# Fitting a nanobody to a DUF2750 protein

An acidic surface with hydrophobic patches asks two things of a binder: to cover the nonpolar side chains, and to leave the nearby carboxylates either in water or paired with a polar partner. The DUF2750 domain-containing protein from Pseudoalteromonas poses this problem across a site made of strands, helices and loops. The binder here is a 122-residue nanobody.

Target sequence: MSEHLERINDFVNQLKHSQQAFVLSSESGLLIAQSEFNDERDALLIWSSSEMAQQQCKGEWQHFNVIEINFDDVVDLLPHLREDELLIGLDLSDEQIAIELEADSLLEALSND

Starting nanobody: DVQLVESGGGLVQAGGSLRLSCAASGFTLSSYSTYWGRQAPGKGREWVSGIYKIGGFTAYASSVKGRFTISRDNAKNTLYLQMNNLKPEDTALYYCARGDGFSSFGEDYAYWGQGTQVTVSS

Computed backbone of the complex, before any changes:
């Protein structure tokens, strides 16, 4: 299994187990960042742990707050990303760039047992 | 001519409650993500709570979760913040804001009001 698919599966399994994920928000809204692989696309950033998300609240992002959302919130959020042509970016850290995928692909993975 | 006008601030003893209001005009409140923020003297702005158009959820800063409740009345086009168990560190100018639901890298775009002062005495 490629490292890319393995990281997606790890995120999916963690979300199913914990029933929670984490996003960053300011007064303007939820954090999106330019895709590392397509400079014409942006991605909503999401994390499997609050510690990973909190580590990114620095520099230009120091004013963002970590928000916990539940499994159902994630499922409800994903169709809105598709409508706005946004990717979703998983588990960005200082050591690894986010794993980027289409919102529909993540939704399908969350629907599988 | 988007306008946001906050009210309901005041002086309150620690442990007390206040309800803030934000009257919106020039737009339909339910069509946008809307937020409460605050700014204490000599500090930067702090996001407090939001109602998000995308996903339909509400969220709170960890420092206020369980004590503050955001809500809205679409008929009155008004956003509310119910603040319970107030602490001296909640002392700040409170303001409401409207955004587009997302914040881009390096940008912070919102319409906001002038704010209402909340002072919590120990």
């Amino acid at each position: 299994m490629s490292e890319h698919l393995e990281r997606i599966n790890d995120f999916v399994n963690q979300l199913k187990h914990s029933q929670q994920a984490f996003v960053l928000s300011s007064e303007s809204g939820l954090l999106i960042a330019q895709s590392e692989f397509n400079d014409e696309r942006d991605a909503l950033l999401i994390w499997s742990s609050s510690e990973m998300a909190q580590q990114q609240c620095k520099g230009e992002w120091q004013h963002f707050n970590v928000i916990e959302i539940n499994f159902d919130d994630v499922v409800d959020l994903l169709p809105h990303l598709r409508e706005d042509e946004l990717l979703i970016g998983l588990d960005l850290s200082d050591e690894q760039i986010a794993i980027e995928l289409e919102a529909d692909s993540l939704l399908e993975a969350l629907s599988n047992d | 001519d988007v306008q946001l006008v906050e009210s309901g601030g005041g002086l309150v003893q620690a442990g007390g409650s206040l309800r803030l209001s934000c009257a919106a005009s020039g737009f339909t409140l339910s069509s946008y993500s809307t937020y409460w923020g605050r700014q204490a003297p000599g500090k930067g702005r702090e996001w407090v709570s939001g109602i998000y158009k995308i996903g339909g959820f509400t969220a709170y800063a960890s420092s206020v979760k369980g004590r503050f409740t955001i809500s809205r009345d679409n008929a009155k086009n008004t956003l509310y913040l119910q603040m319970n168990n107030l602490k001296p560190e909640d002392t700040a100018l409170y303001y409401c804001a409207r955004g587009d639901g997302f914040s881009s890298f390096g940008e912070d775009y919102a319409y906001w009001g002038q704010g209402t002062q909340v002072t919590v005495s120990s």

Residues are numbered sequentially along each chain, without an antibody numbering scheme. Every structure and binding effect described here is computed, and none has been measured. Each variant is made from the best design so far and compared with it.

## Around the target's S25 to L30 segment

The first variant changes Y to L at position 52 in CDR2 and G to Y at position 99 in CDR3. Y52 hydrogen-bonds to the target's S25 and lies against its L30 and I67, while G99 grazes the target's E27 and S28. How does the pair change predicted affinity?

It probably lowers it, and the starting design stays. No reliable binding arrangement emerges. Leucine cannot make the tyrosine's hydrogen bond, and a ring at 99 may crowd the target's loop, so either could be responsible.

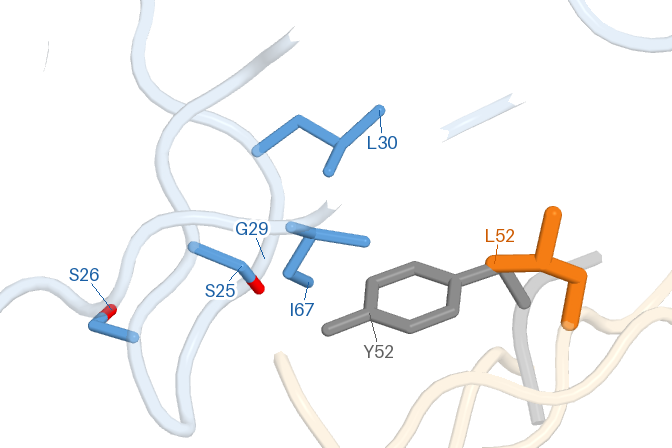
Y to L at position 52, overlaid on the earlier pose, with the old side chain gray, the new one orange, and target residues including S25, L30 and I67 blue. Here and below, any dashes link polar atoms that lie close in one sampled model; the text follows the consensus of the predictions, so the two can differ.

In CDR1, Y35 rests on the target's E27 and S28 and hydrogen-bonds to the backbone of its S28 and G29. Is it true, as a colleague might think, that Y to Q at position 35 weakens predicted binding?

Yes, binding is predicted to weaken, and tyrosine is kept. The variant's placement is uncertain. Glutamine can still form hydrogen bonds, which suggests that the ring's shape or reach matters here.

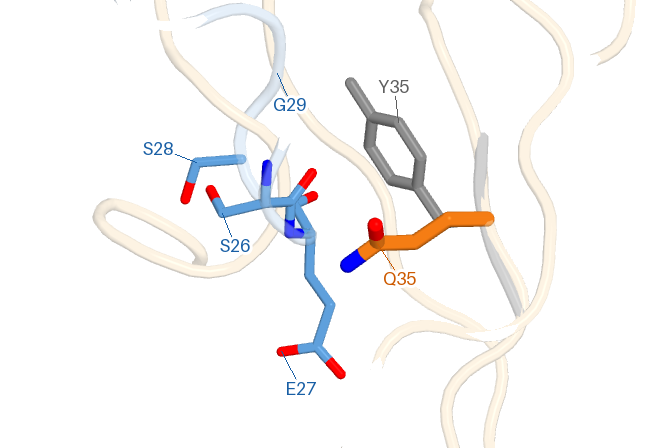
Y to Q at position 35, overlaid on the earlier pose beside the target's E27, S28 and G29.

## The target's E60 loop and central strands

The binder's F105, in CDR3, leans on the target's E60. Would F to S at position 105 help or hurt the interaction?

It is predicted to help, and S105 is carried forward. Serine still touches the target's E60, although hydrogen bonds from the binder's S103 to the target's S26 and from the binder's D108 to the target's S28 disappear. Those contacts do not explain the gain. One possibility is that a small polar group suits an acidic loop better than a phenyl ring does.

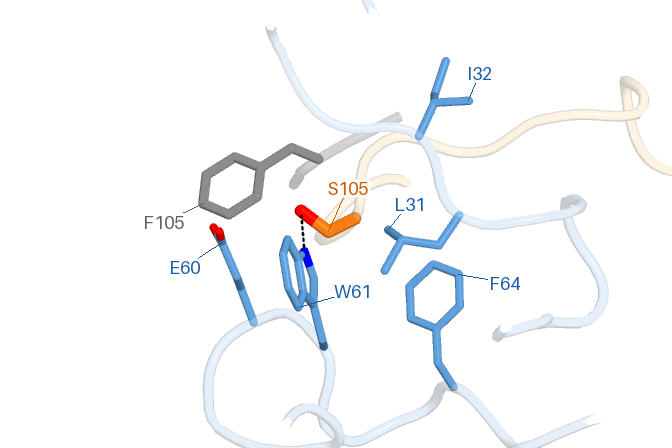
F to S at position 105, with the target's E60, W61 and F64.

The binder's S105 now sits by the target's E60, and its Y52 still meets the target's S25, L30 and I67. Could Y to W at position 52, with S to Y at position 105, give a tighter hold?

No, the predicted hold is far looser, with no dependable pose, and neither substitution is kept. Tryptophan is bulkier and lacks the hydroxyl, while tyrosine returns a ring to a position where removing one helped. Both may contribute.

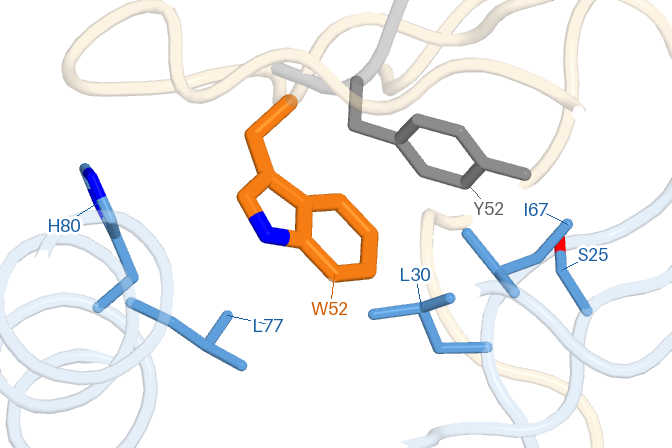
Y to W at position 52, with the target's S25, L30, I67, L77 and H80.

Another variant changes I to N at position 54, G to D at position 101 and S to N at position 104. In CDR2, I54 lies against the target's helical L77 and H80. In CDR3, G101 pairs backbone to backbone with the target's L30, and S104 brushes the target's L31, I32 and W61. If these were the only differences, would binding remain the same?

No, it is predicted to fall sharply, and the variant is set aside. Its contacts cannot be assigned. Plausible costs are a polar amide on a hydrophobic patch and a negative charge where two backbones meet.

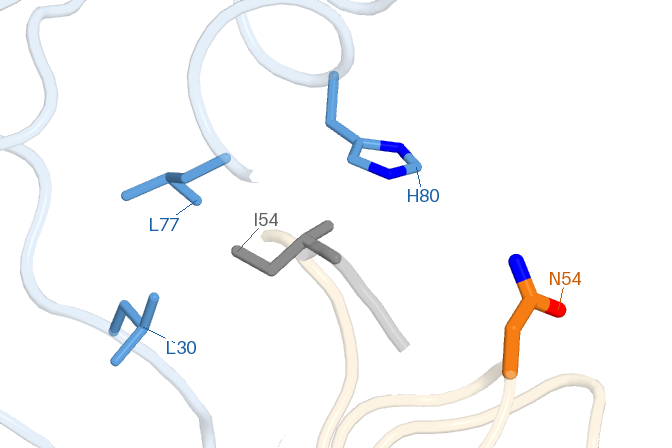
I to N at position 54, overlaid on the earlier pose near the target's L30, L77 and H80.

Y to H at position 52 alters only the ring that meets the target's S25, L30 and I67. How does it change predicted affinity?

It probably lowers it, so Y52 stays. The complex is poorly defined, but this substitution isolates the position. Together with the leucine and tryptophan variants, it suggests that tyrosine has the length to cover the nonpolar residues while reaching the target's S25.

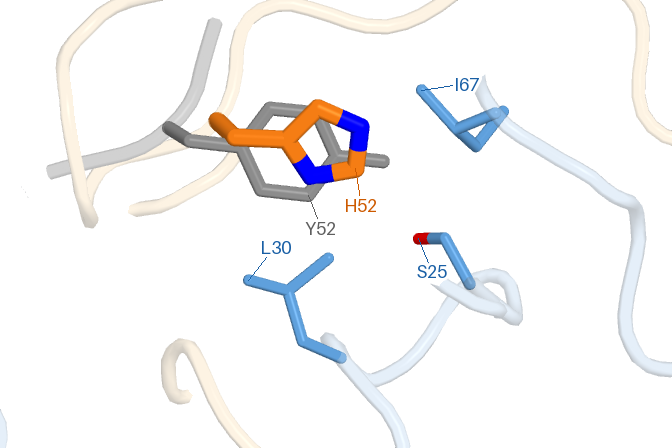
Y to H at position 52, with the target's S25, L30 and I67.

## CDR3 beside the target's acidic loops

At the base of CDR3, A97 makes only glancing contact with the target's E27. Is a colleague right to expect poorer binding from A to Y at position 97?

Yes, the computed binding is poorer, and alanine remains. No trustworthy pose shows why. The target's E27 already forms a salt bridge with the binder's R45 and a hydrogen bond with the binder's Y95, and a large ring might disturb that arrangement.

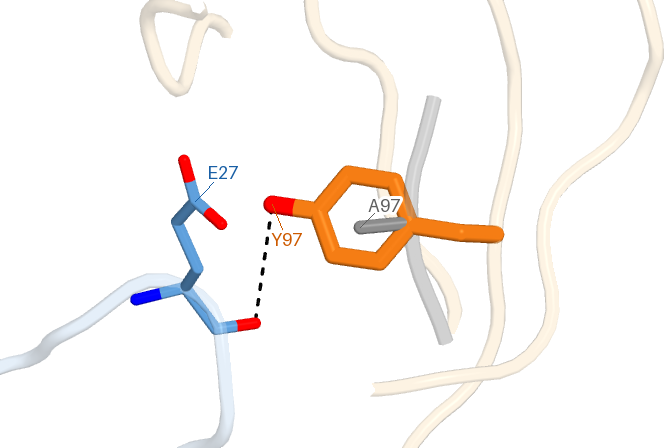
A to Y at position 97, with the target's E27.

Farther along CDR3, G106 skims the target's E60 and H63. Would G to L at position 106 help or hurt?

Neither, really: predicted binding is about the same, and the best design so far keeps glycine. Leucine settles against both target residues, and the binder's S103 regains its hydrogen bond to the target's S26. Perhaps these gains are offset by the loss of glycine's backbone freedom.

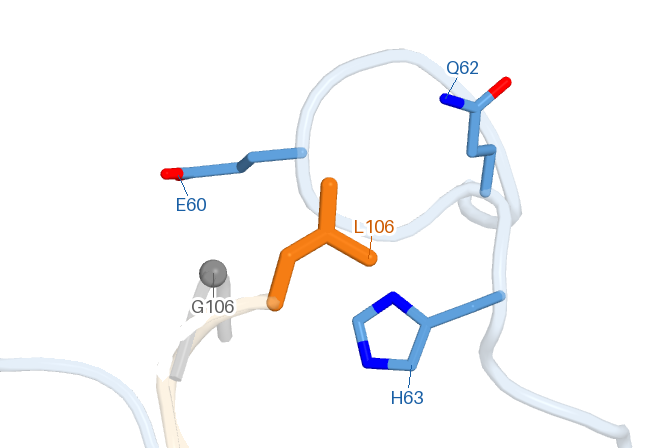
G to L at position 106, with the target's E60, Q62 and H63.

## The target's helix and neighboring strands

Consider K to T at position 53, G to R at position 55 and G to S at position 101. K53 has no lasting target contact, the backbone of G55 hydrogen-bonds to the target's H80, and G101 pairs with the backbone of the target's L30. Could these substitutions tighten the hold?

No, the modelled hold is much looser, and none is retained. Arginine might seem suited to an acidic helix, but the variant finds no convincing pose. Both glycines lie where the backbone approaches the target, so side chains there may be hard to accommodate.

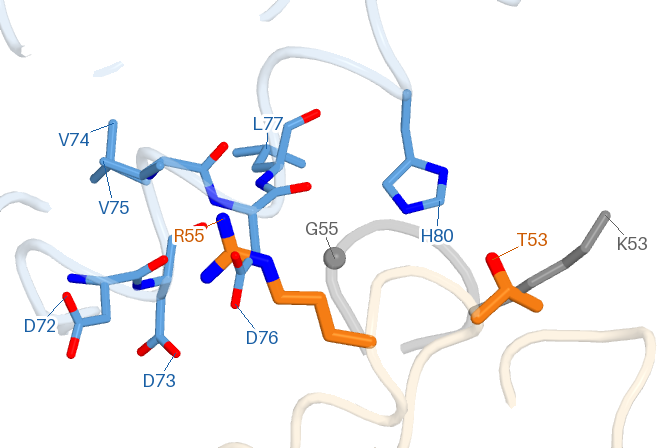
G to R at position 55 and K to T at position 53, overlaid on the earlier pose near the target's D73, D76, L77 and H80.

The binder's F57 covers the target's I69 and D73. Its S103 lies against the target's S28, G29 and F64 and pairs with the backbone of L30 and I32, while its S104 lightly meets the target's L31, I32 and W61. With F to Y at position 57, S to L at position 103 and S to F at position 104, would binding stay the same?

No, a large decrease is predicted, and all three are dropped. The binding geometry is unresolved. Two bulky neighbors could disrupt the backbone pairing, though the added hydroxyl at 57 may also carry a cost.

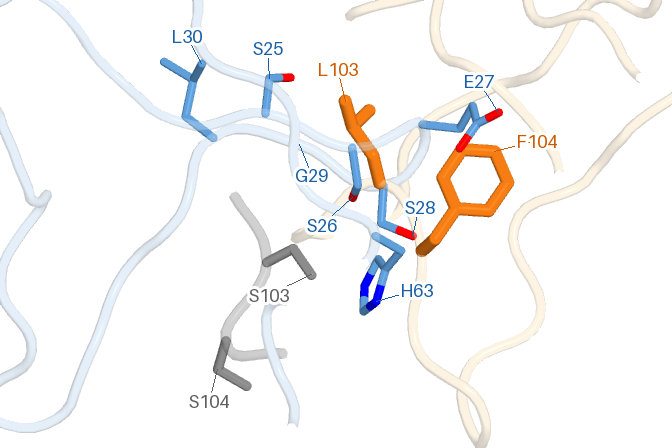
S to L at position 103 and S to F at position 104, overlaid on the earlier pose by the target's S25 to L30 and H63.

The binder's I54 contacts the target's L77 and H80, and its S105 contacts the target's E60. What do I to T at position 54 and S to M at position 105 do to predicted affinity?

They probably lower it greatly, and the best design so far stands. With no firm pose, the explanation is tentative: threonine offers the helix less nonpolar surface, and methionine puts a hydrophobic chain back beside the acidic loop.

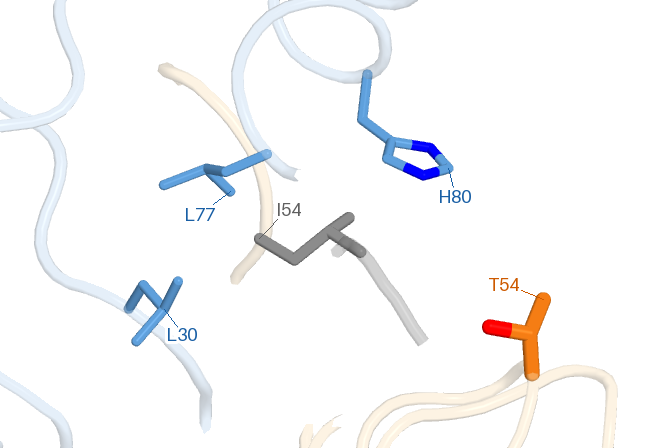
I to T at position 54, overlaid on the earlier pose with the target's L30, L77 and H80.

## The target's hydrophobic pocket and S28 turn

The binder's F102 sits among the target's I32, L44, L81 and L86, whereas its S33 and T58 make no consistent contact. A variant changes S to N at position 33, T to I at position 58 and F to Y at position 102. Is a colleague right to expect weaker binding?

No, it is predicted to bind more strongly, and all three substitutions go forward. Y102 keeps the hydrophobic contacts and adds a hydrogen bond to the target's D84. N33 only brushes the target's S28, G29 and L30, and I58 has no regular partner. The hydroxyl pairing with a carboxylate is the likeliest explanation, although this variant does not isolate it.

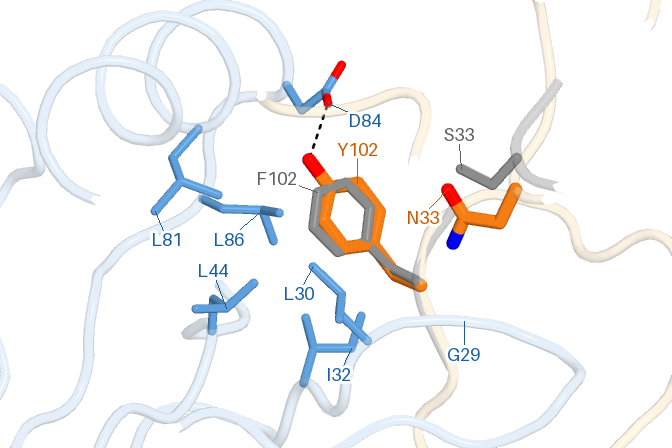
F to Y at position 102 and S to N at position 33, with the target's G29, L30, I32, L44, L81, D84 and L86.

The binder's N33 now grazes the target's S28 to L30, and its G99 grazes the target's E27 and S28. Would N to S at position 33, with G to S at position 99, help or hurt?

They are predicted to help greatly, and both are kept. S99 rests against the target's S28 and hydrogen-bonds to its backbone, while S33 makes no sustained contact. The binder's W47 gains contact with the target's S26 and E27. Meanwhile, backbone hydrogen bonds are lost from the binder's D100 and Y109 to the target's S28, and from its G106 to the target's E60. A small polar side chain at 99 may seat the turn better, but the return to serine at 33 could share the credit.

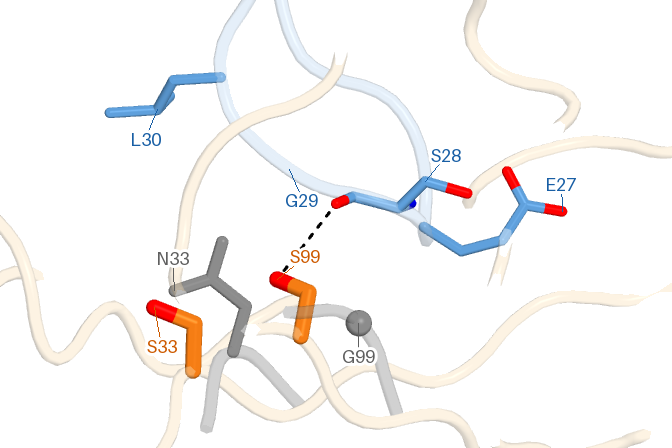
G to S at position 99 and N to S at position 33, with the target's E27, S28, G29 and L30.

## CDR3 along the target's strand edge

The binder's S103 touches the target's S28, G29 and F64 and pairs with its backbone at L30 and I32. Could S to I at position 103 give a tighter hold?

No, the predicted hold is looser, so serine stays. Isoleucine preserves those contacts and the binder's S105 picks up contact with the target's E60, but Y102 loses touch with the target's L44. The branched side chain may shift its neighbor within the pocket.

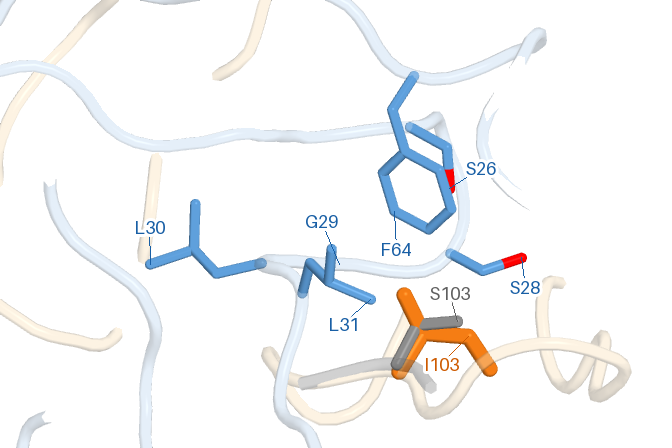
S to I at position 103, with the target's S28, G29, L30 and F64.

Now take I to L at position 54, Y to H at position 102 and Y to F at position 109. I54 meets the target's L30, L77 and H80, Y102 fills the pocket and bonds to the target's D84, and Y109 just reaches the target's S28. Would binding remain the same?

No, it is expected to drop steeply, and the variant is discarded. No clear pose emerges. Histidine is shorter and more polar than tyrosine and may suit a leucine-lined pocket poorly, but the other substitutions cannot be cleared.

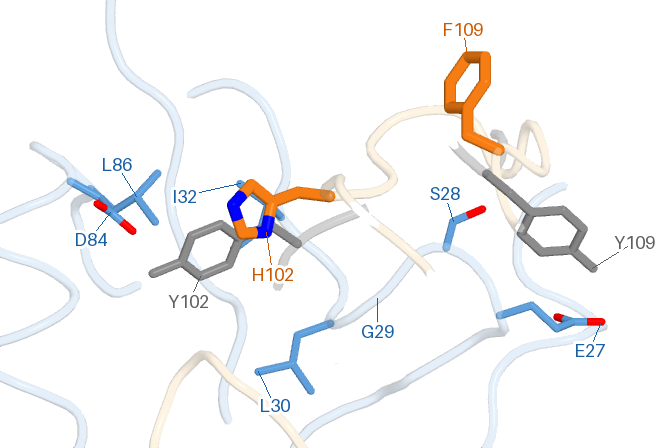
Y to H at position 102 and Y to F at position 109, with the target's S28, I32, D84 and L86.

The binder's G55 lightly touches the target's D73, D76, L77 and H80, and its G101 pairs with the backbone of the target's L30. How do G to A at position 55 and G to I at position 101 change predicted affinity?

They probably reduce it severely, leaving no credible pose, and both glycines stay. Every variant that replaces G101 fares much worse, which suggests little room beside the strand. Each also carries other substitutions, so this remains an inference.

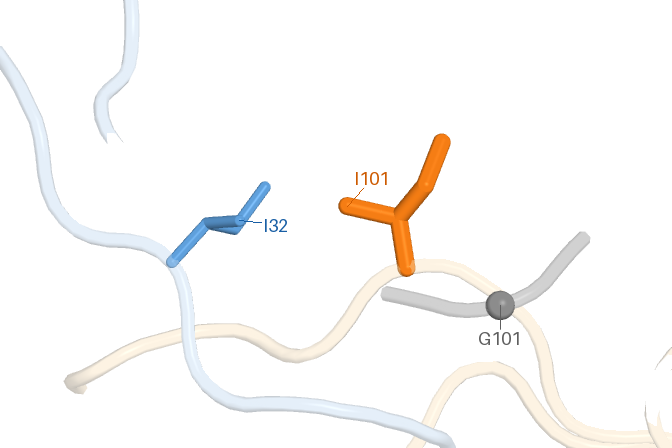
G to I at position 101, overlaid on the earlier pose beside the target's I32.

The binder's F57 lies on the target's L30, I69 and D73, its Y102 reaches the target's D84 from the pocket, and its S103 runs along the target's strand. Is it true, as a colleague suspects, that F to Y at position 57, Y to F at position 102 and S to T at position 103 together weaken predicted binding?

Yes, it is computed to be far weaker, and none is adopted. The binder cannot be placed with certainty. Phenylalanine cannot hydrogen-bond to the target's D84, threonine adds a branch where isoleucine was unfavorable, and a hydroxyl at 57 may fit poorly. Conservative substitutions can be costly in combination.

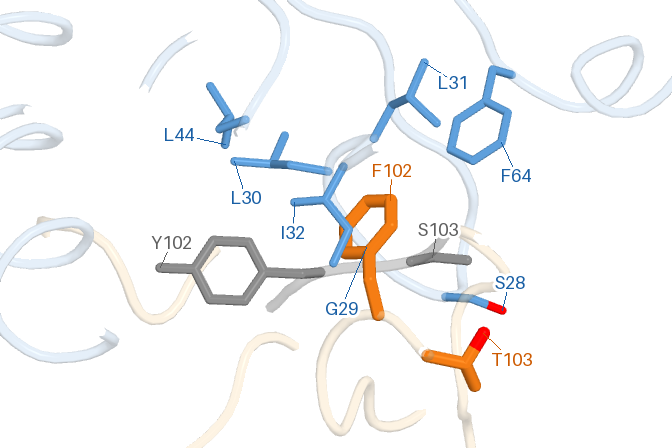
Y to F at position 102 and S to T at position 103, overlaid on the earlier pose with the target's L30, I32, L44 and F64.

## The whole interface

The best design overall differs from the start by T to I at position 58, G to S at position 99, F to Y at position 102 and F to S at position 105. It is predicted to bind far better than the start, with a confidently modelled interface.

Its sequence: DVQLVESGGGLVQAGGSLRLSCAASGFTLSSYSTYWGRQAPGKGREWVSGIYKIGGFIAYASSVKGRFTISRDNAKNTLYLQMNNLKPEDTALYYCARSDGYSSSGEDYAYWGQGTQVTVSS

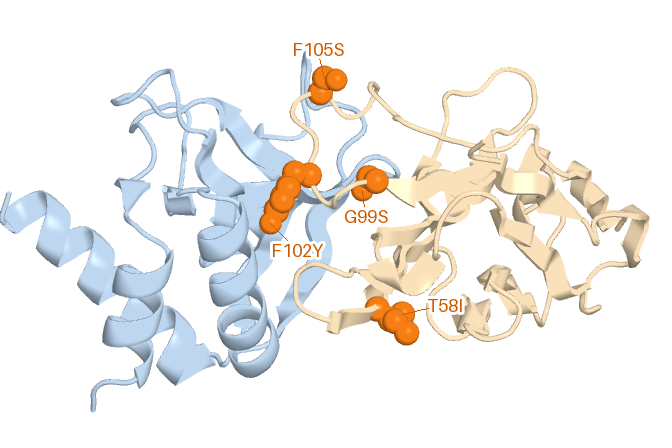
The final complex, with the target pale blue, the binder pale orange and the side chains that differ from the start as orange spheres.

The predictions favor a CDR3 that lays its backbone along the target's L30 and I32, with glycine at 101 and serine at 103. Between them, tyrosine at 102 fills the hydrophobic pocket and reaches the target's D84. Small polar residues suit the flanks: S99 bonds to the target's S28, the backbone of S104 bonds to the target's W61, and serine is preferred to phenylalanine at 105. I58 has no evident interface role.

Outside CDR3, the favored design keeps tyrosines at 35 and 52 against the target's S25 to L30 segment, and nonpolar I54, F57 and A59 over the target's L30, I67, I69 and L77. Framework residues R45, W47 and Y95 surround the target's E27 with a charge, a ring and a hydroxyl.

The predictions argue most directly against replacing Y35 or Y52 and against bulky residues at 97, 103 or 105. Less directly, through combined substitutions, they disfavor side chains at 55 and 101, polar residues at 54 and a hydroxyl at 57. Extra contact alone, as with leucine at 106, need not improve predicted binding.